The target is an HMA domain-containing protein from Pseudomonadota, possibly a single domain of it: MIAFEVNDMTCGHCAGAITEALKAVDNHAKFTVDPARHLVTIESTDVDPNKLRDAIADAGYTPVRVEDATANACTQAKSCCGQQQ

The starting design is a minibinder of 92 residues: SNNNLYSISPTMLRNFRRDFETFVELLRRLRQAPSPEIRAEAEALRDHLRMQAGKMAVYDPRLMRLYMRLMEHPDRAPEIMREFIEVAARLQ

Predicted structure:
């Protein structure tokens, strides 16, 4: 599983454009594009992660490759847990 | 140097043009009949278009001015969009 954080993905139109760009690179992979979490995950692909990143960038977005734990982490979730101090 | 992770690409410009045309159509529908769903879609698309224009305008501020003119003059949109694309294409 490959994951990108895309902080400038703010709405469903962004998600649609990113999905379209990824399908042009690998049309049989499973894509999960979640604008609420600013997260793109790609499963069942043998495509180089750099090609997937370049496709998102080419569509006009700023992808940052992340590991799954970072994308789902609440380990220091100040907003999740309210523990700020 | 090559520190930029993105640039103005043909795909970005094609998506921008398509999204703007959709935005104009949503505005046309809202003039004919109010719809909270269509208004929400149009607002999201406007925010998206502004953000994309802002990314491109980093390279040339004329792109933000052209974007503003697009939003002010939908009746001249094809002419203004052609100029927008022409300016942006020189930055690819």
């Amino acid at each position: 599983m490959i994951a990108f954080e895309v902080n400038d993905m703010t709405c469903g139109h962004c998600a649609g454009a990113i999905t379209e760009a990824l399908k042009a690179v690998d049309n049989h992979a499973k894509f999960t594009v979640d604008p609420a979490r600013h997260l793109v995950t790609i499963e069942s692909t043998d495509v180089d992660p750099n090609k997937l990143r370049d496709a998102i960038a080419d569509a006009g977005y700023t992808p940052v490759r992340v590991e799954d734990a970072t994308a789902n982490a609440c380990t220091q979730a100040k907003s999740c847990c309210g523990q700020q101090q | 140097s090559n520190n930029n992770l993105y640039s103005i690409s043909p795909t970005m410009l094609r998506n921008f043009r398509r999204d703007f045309e959709t935005f104009v159509e949503l505005l046309r529908r809202l003039r004919q009949a109010p719809s909270p769903e269509i208004r929400a879609e149009a607002e999201a698309l406007r925010d998206h278009l502004r953000m994309q224009a802002g990314k491109m305008a980093v390279y040339d501020p004329r792109l933000m001015r052209l974007y503003m003119r697009l939003m002010e003059h939908p009746d001249r949109a094809p002419e203004i969009m052609r100029e927008f694309i022409e300016v942006a294409a020189r930055l690819q």

The site on the target combines helical residues (H13, C14, A17, E20, A21, D58 and A59) with loop residues (D8, C11, G60, Y61 and T62). All structures here are computed, and each gain or loss in binding reflects how a structure prediction model rates the variant's interface, with nothing measured. Each trial alters the current lead, the best design so far. At first this is the starting design, which the calculation cannot place reliably on the target.

Trial 1 makes the change H48I in the binder's helix 2, where H48 has no assignable partners because the binding mode is unsettled. Predicted affinity decreases. The variant has no reliable placement either, so contacts cannot explain the loss.

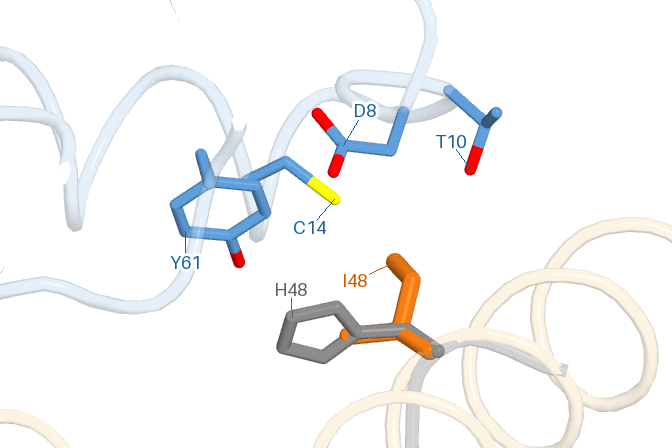
H48I near target C14 and Y61, with the old binder laid onto the new pose, the old side chain in gray, the new one in orange and target residues in blue. Each close-up shows one of several predicted models, with close polar atoms joined by dashes; the text counts only contacts that most of the models share.

Trial 2 tries K55I, replacing a helix 2 lysine whose partners are likewise unknown. The change is disfavored by the calculation. Trading a positive charge for a branched hydrophobic group leaves the binder's position unresolved.

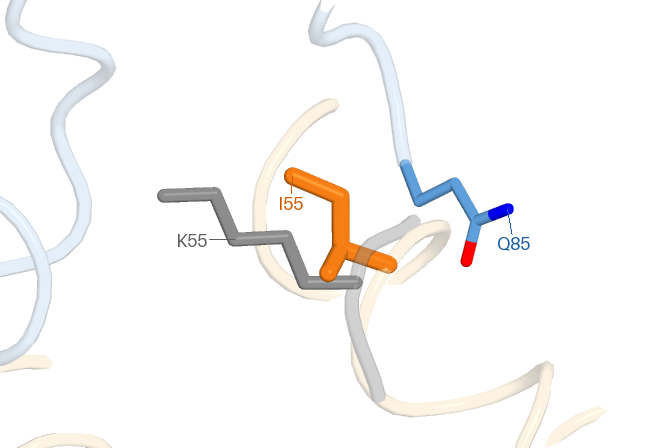
K55I and target Q85, with the old binder laid onto the new pose.

Trial 3 pairs R18N in helix 1 with H48W in helix 2, again with no dependable contacts for the old residues. The result is a poorer predicted binder. No convincing complex emerges, and the effects of the two changes cannot be separated.

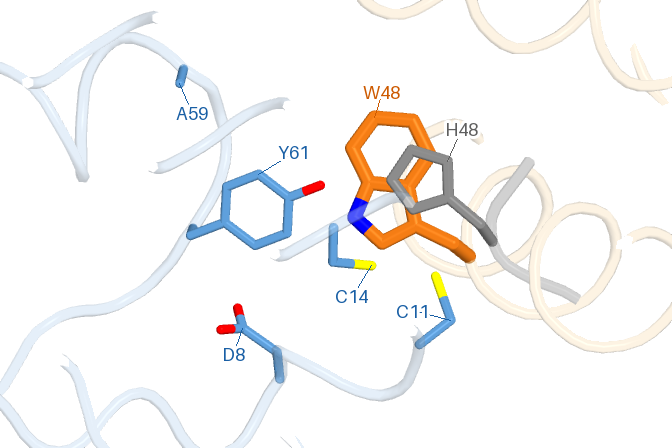
H48W with target C11, C14 and Y61.

Trial 4 makes R18Y alone, putting an aromatic ring in place of an arginine with no defined partner. Predicted affinity is lower. The pose remains too uncertain to suggest why, and the starting design is still the current lead.

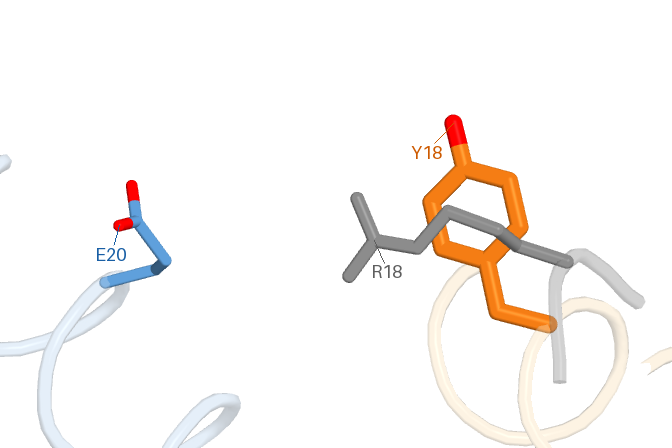
R18Y with target E20.

Trial 5 makes D19F in helix 1, where the aspartate also has no defined partner. Predicted affinity increases greatly, and this variant becomes the current lead. The binder now adopts a credible pose, with F19 resting against target H13, C14 and A17. A phenyl ring probably suits this patch because it can cover small, weakly polar or nonpolar side chains, whereas burying an aspartate there would strip water from a charge.

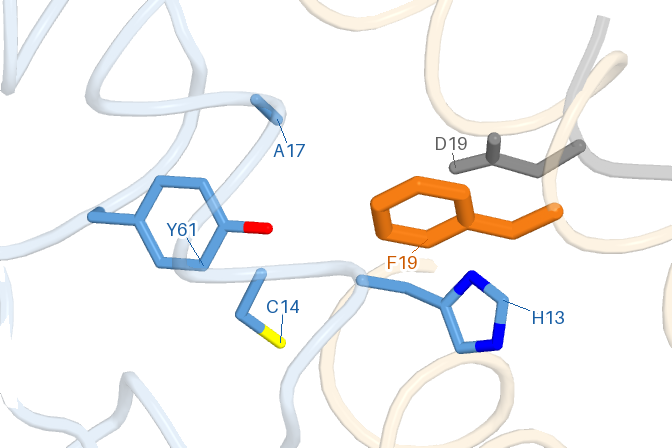
D19F with target H13, C14, A17 and Y61.

Trial 6 combines N3P in a loop with T11R, M12R and R18L in helix 1. Binder N3 has no consistent target contact. T11 hydrogen bonds to target D58 and lies against D58 and A59, M12 touches target G60, and R18 forms a salt bridge with target E20. The calculation disfavors the set. R11 trades the hydrogen bond for a salt bridge with target D58 and also reaches A21, R12 stays on target G60, and binder H48 gains contact with target C11. Neither P3 nor L18 engages the target. Losing the bridge to target E20 may outweigh the gains, but no single change can be blamed.

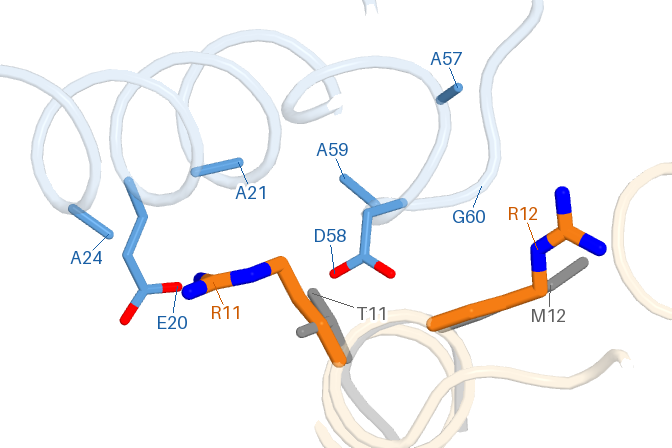
T11R and M12R with target A21, D58, A59 and G60.

Trial 7 tests N15M in helix 1, where the asparagine only grazes target A17, E20 and A59. Predicted affinity is far lower. M15 settles against target A17 and E20, and binder S9 meets target D58. However, binder T11 loses its hydrogen bond and packing with D58, and binder Q52 loses its hydrogen bond to the target G60 backbone. Methionine may shift the binder enough to break polar contacts worth more than the added packing.

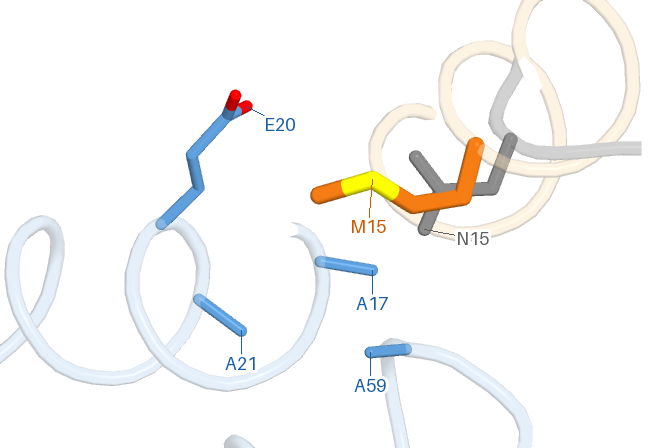
N15M with target A17, E20, A21 and A59.

Trial 8 takes M12R by itself, replacing the methionine that lies on target G60. Predicted affinity decreases. R12 keeps that contact, binder N15 gains a hydrogen bond to the target A59 backbone, and binder T22 and Q52 gain packing with target H13 and G60, respectively. These additions do not explain the loss. One possibility is that the arginine's charge sits at the interface without an acidic partner.

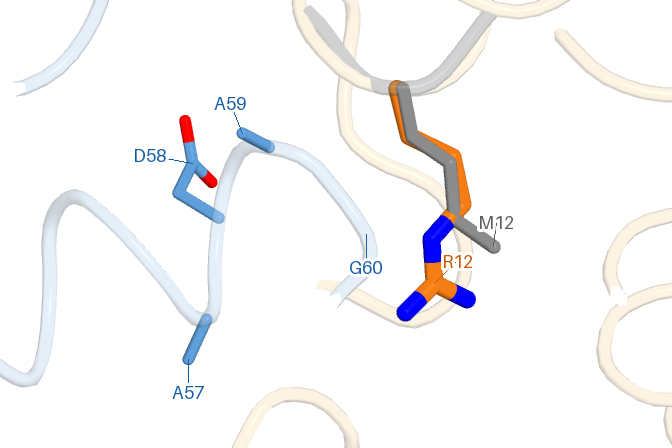
M12R with target D58, A59 and G60.

Trial 9 joins N15Y with H48S. Binder N15 brushes target A17, E20 and A59, while H48 sits against target C14 and Y61 and hydrogen bonds to the latter. The variant is a better predicted binder, and both changes pass into the current lead. Y15 covers target A17, E20 and A59, with hydrogen bonds to E20 and the A17 backbone, whereas S48 scarcely reaches the histidine's former partners. Binder M12 gains a backbone-to-backbone hydrogen bond with target D58, and binder A44 meets target C11. Tyrosine plausibly offers a mix of broad packing and hydrogen bonding that neither asparagine nor methionine provides, though the smaller serine may also let the binder settle differently.

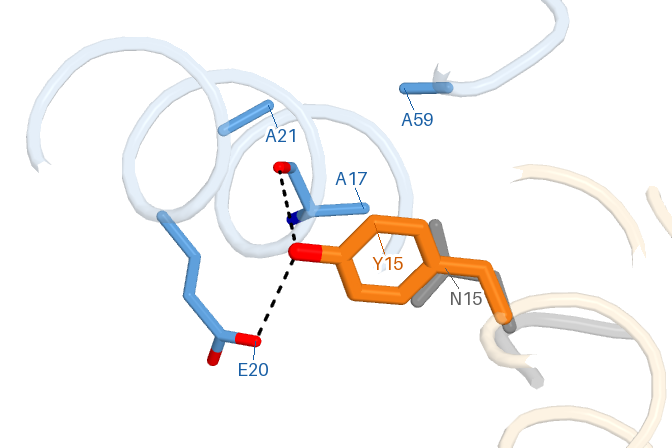
N15Y with target A17, E20, A21 and A59.

Trial 10 introduces M12Q and F23Y in helix 1, E72K in helix 3 and E86R in helix 4. Of the old residues, only M12 steadily contacts the target, through its backbone bond to D58 and packing against A59 and G60. Predicted affinity is higher, so all four changes enter the current lead. Q12 makes the same contacts as methionine and the other three still make no lasting ones, which leaves the gain unexplained by contacts. Replacing two glutamates with basic residues might improve long-range attraction to target D8, E20 and D58.

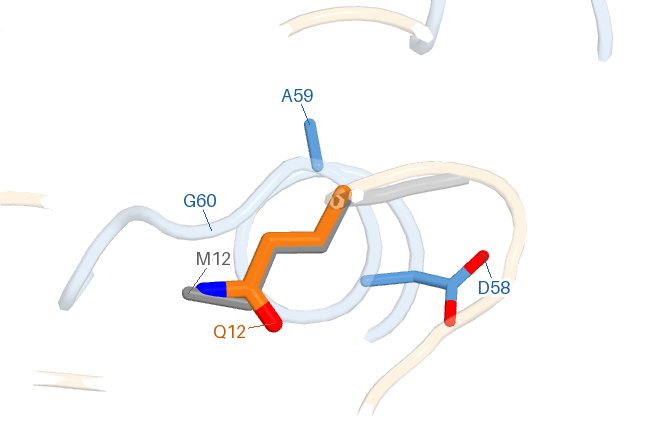
M12Q with target D58, A59 and G60.

Trial 11 combines Y15N with M68R in helix 3. In the current lead, Y15 lies across target A17, E20 and A59 and hydrogen bonds to E20, while M68 has no regular target partner. This pair is disfavored by the calculation. N15 makes only a hydrogen bond to the target A59 backbone, binder Q12 loses its packing with A59, and R68 finds no partner. The missing tyrosine ring is a likely cause, although M68R may contribute.

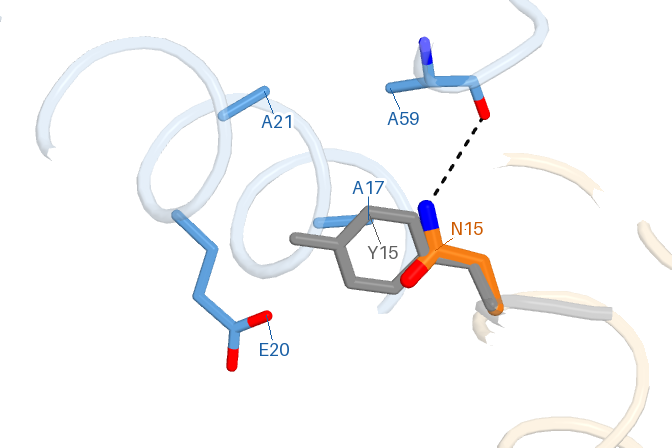
Y15N with target A17, E20, A21 and A59.

Trial 12 makes R18I along with E41N, L45Q and M51F in helix 2. Binder R18 pairs with target E20, E41 hydrogen bonds to target H13, both E41 and L45 lean on that histidine, and M51 touches target D8. Predicted affinity decreases sharply. The binder can no longer be placed with confidence, so there are no new contacts to read. Disturbing the partners of target E20, H13 and D8 together probably removes too much support.

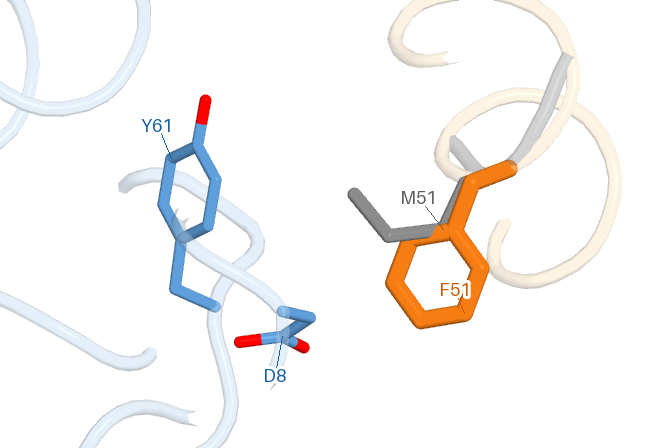
M51F with target D8 and Y61, with the variant laid onto the earlier design's pose.

Trial 13 makes F19R, replacing the ring that covers target H13, C14 and A17. The variant is a far poorer predicted binder. This change alone is enough to lose the defined pose. Since neither aspartate nor arginine at binder position 19 yields a reliable complex, the patch appears to prefer a hydrophobic group to a charge of either sign.

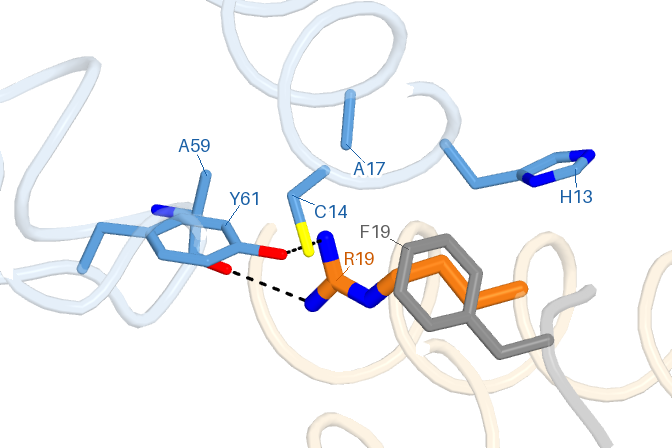
F19R with target H13, C14 and A17.

Trial 14 couples Y15N with A33S in a binder loop. Y15 contacts target A17, E20 and A59 as before, and A33 has no persistent target contact. Predicted affinity is much lower, and no trustworthy pose remains. Both variants that remove Y15 lose ground, which supports a role for the tyrosine. Contacts do not explain why this loss exceeds that of trial 11.

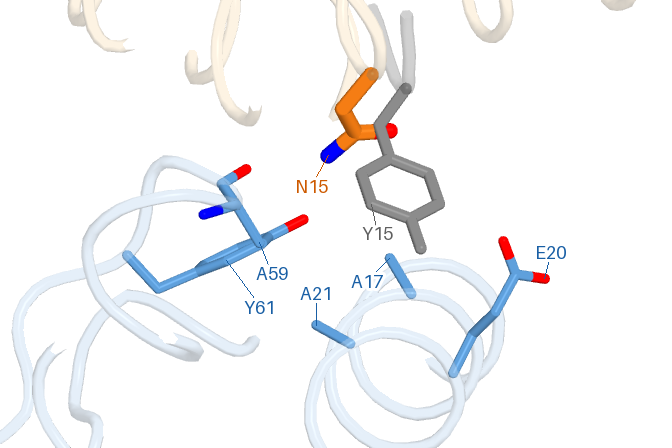
Y15N with target A17, E20 and A59, with the variant superimposed on the earlier design's pose.

Trial 15 brings together S9K in a loop and A44F, S48W and Q52W in helix 2. Binder S9 hydrogen bonds to the side chain and backbone of target D58, and A44 touches target C11. S48 skims target C14 and Y61, while Q52 lies against target G60 and bonds to its backbone. The calculation strongly disfavors the combination, and the binding mode becomes uncertain. Three bulky aromatic groups may crowd a close-fitting surface, and the hydrogen bonds of S9 and Q52 may be lost too.

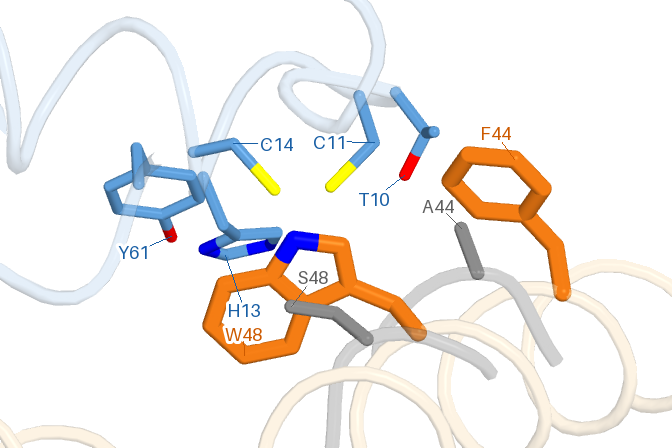
A44F and S48W with target C11, H13, C14 and Y61, with the variant laid onto the earlier design's pose.

Trial 16 makes Y6S in a binder loop, where the tyrosine has no stable contact with the target. Predicted affinity is about the same, and the current lead is kept. Serine makes no such contact either, consistent with a position outside the interface.

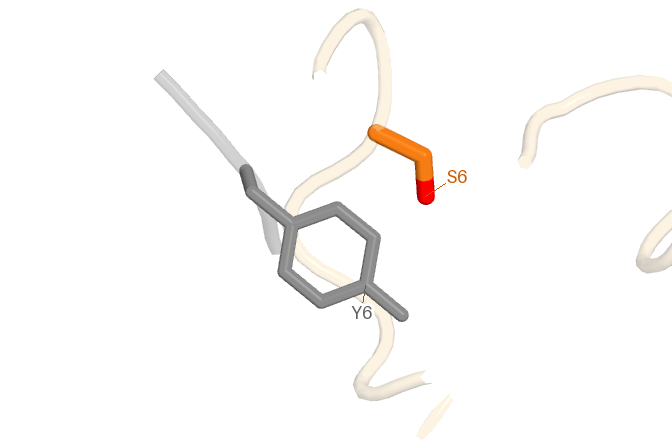
Y6S, with the old binder laid onto the new pose and no target residue close enough to draw.

The best design overall is the one from trial 10: SNNNLYSISPTQLRYFRRFFETYVELLRRLRQAPSPEIRAEAEALRDSLRMQAGKMAVYDPRLMRLYMRLMKHPDRAPEIMREFIRVAARLQ

It carries M12Q, N15Y, D19F, F23Y, H48S, E72K and E86R. Its predicted affinity is far higher than that of the starting design, and its interface is modelled with confidence.

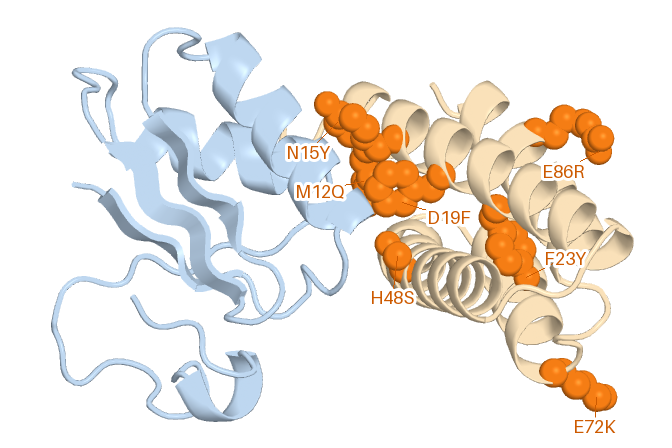
The whole final complex, with the target in pale blue, the binder in pale orange and side chains that differ from the start as orange spheres.

For this target, the predictions favor a binder with two aromatic residues on helix 1. The clearest case is a hydrophobic ring at position 19, over target H13, C14 and A17, which single changes support in both directions. At position 15 they favor tyrosine, which can cover target A17 and A59 while hydrogen bonding to E20, although that evidence comes from paired changes.

Around these rings, the favored design has polar partners for the target's acids and exposed backbone. Binder S9 and T11 offer small hydroxyl side chains to target D58, R18 pairs with target E20, and Q52 bonds to the target G60 backbone. Binder K55 pairs with target D8 and also bonds to G60 and T62. An uncharged residue at binder position 12 lies over target A59 and G60. Helix 2 completes the surface, with E41 and L45 at target H13, A44 at target C11 and M51 at target D8. Most of these supporting roles come from the modelled structure and are not tested singly.

The predictions disfavor a charge at binder position 19, methionine or a return to asparagine at 15, and arginine at 12. They also argue against replacing several supporting residues at once, or loading positions 44, 48 and 52 together with large aromatic side chains.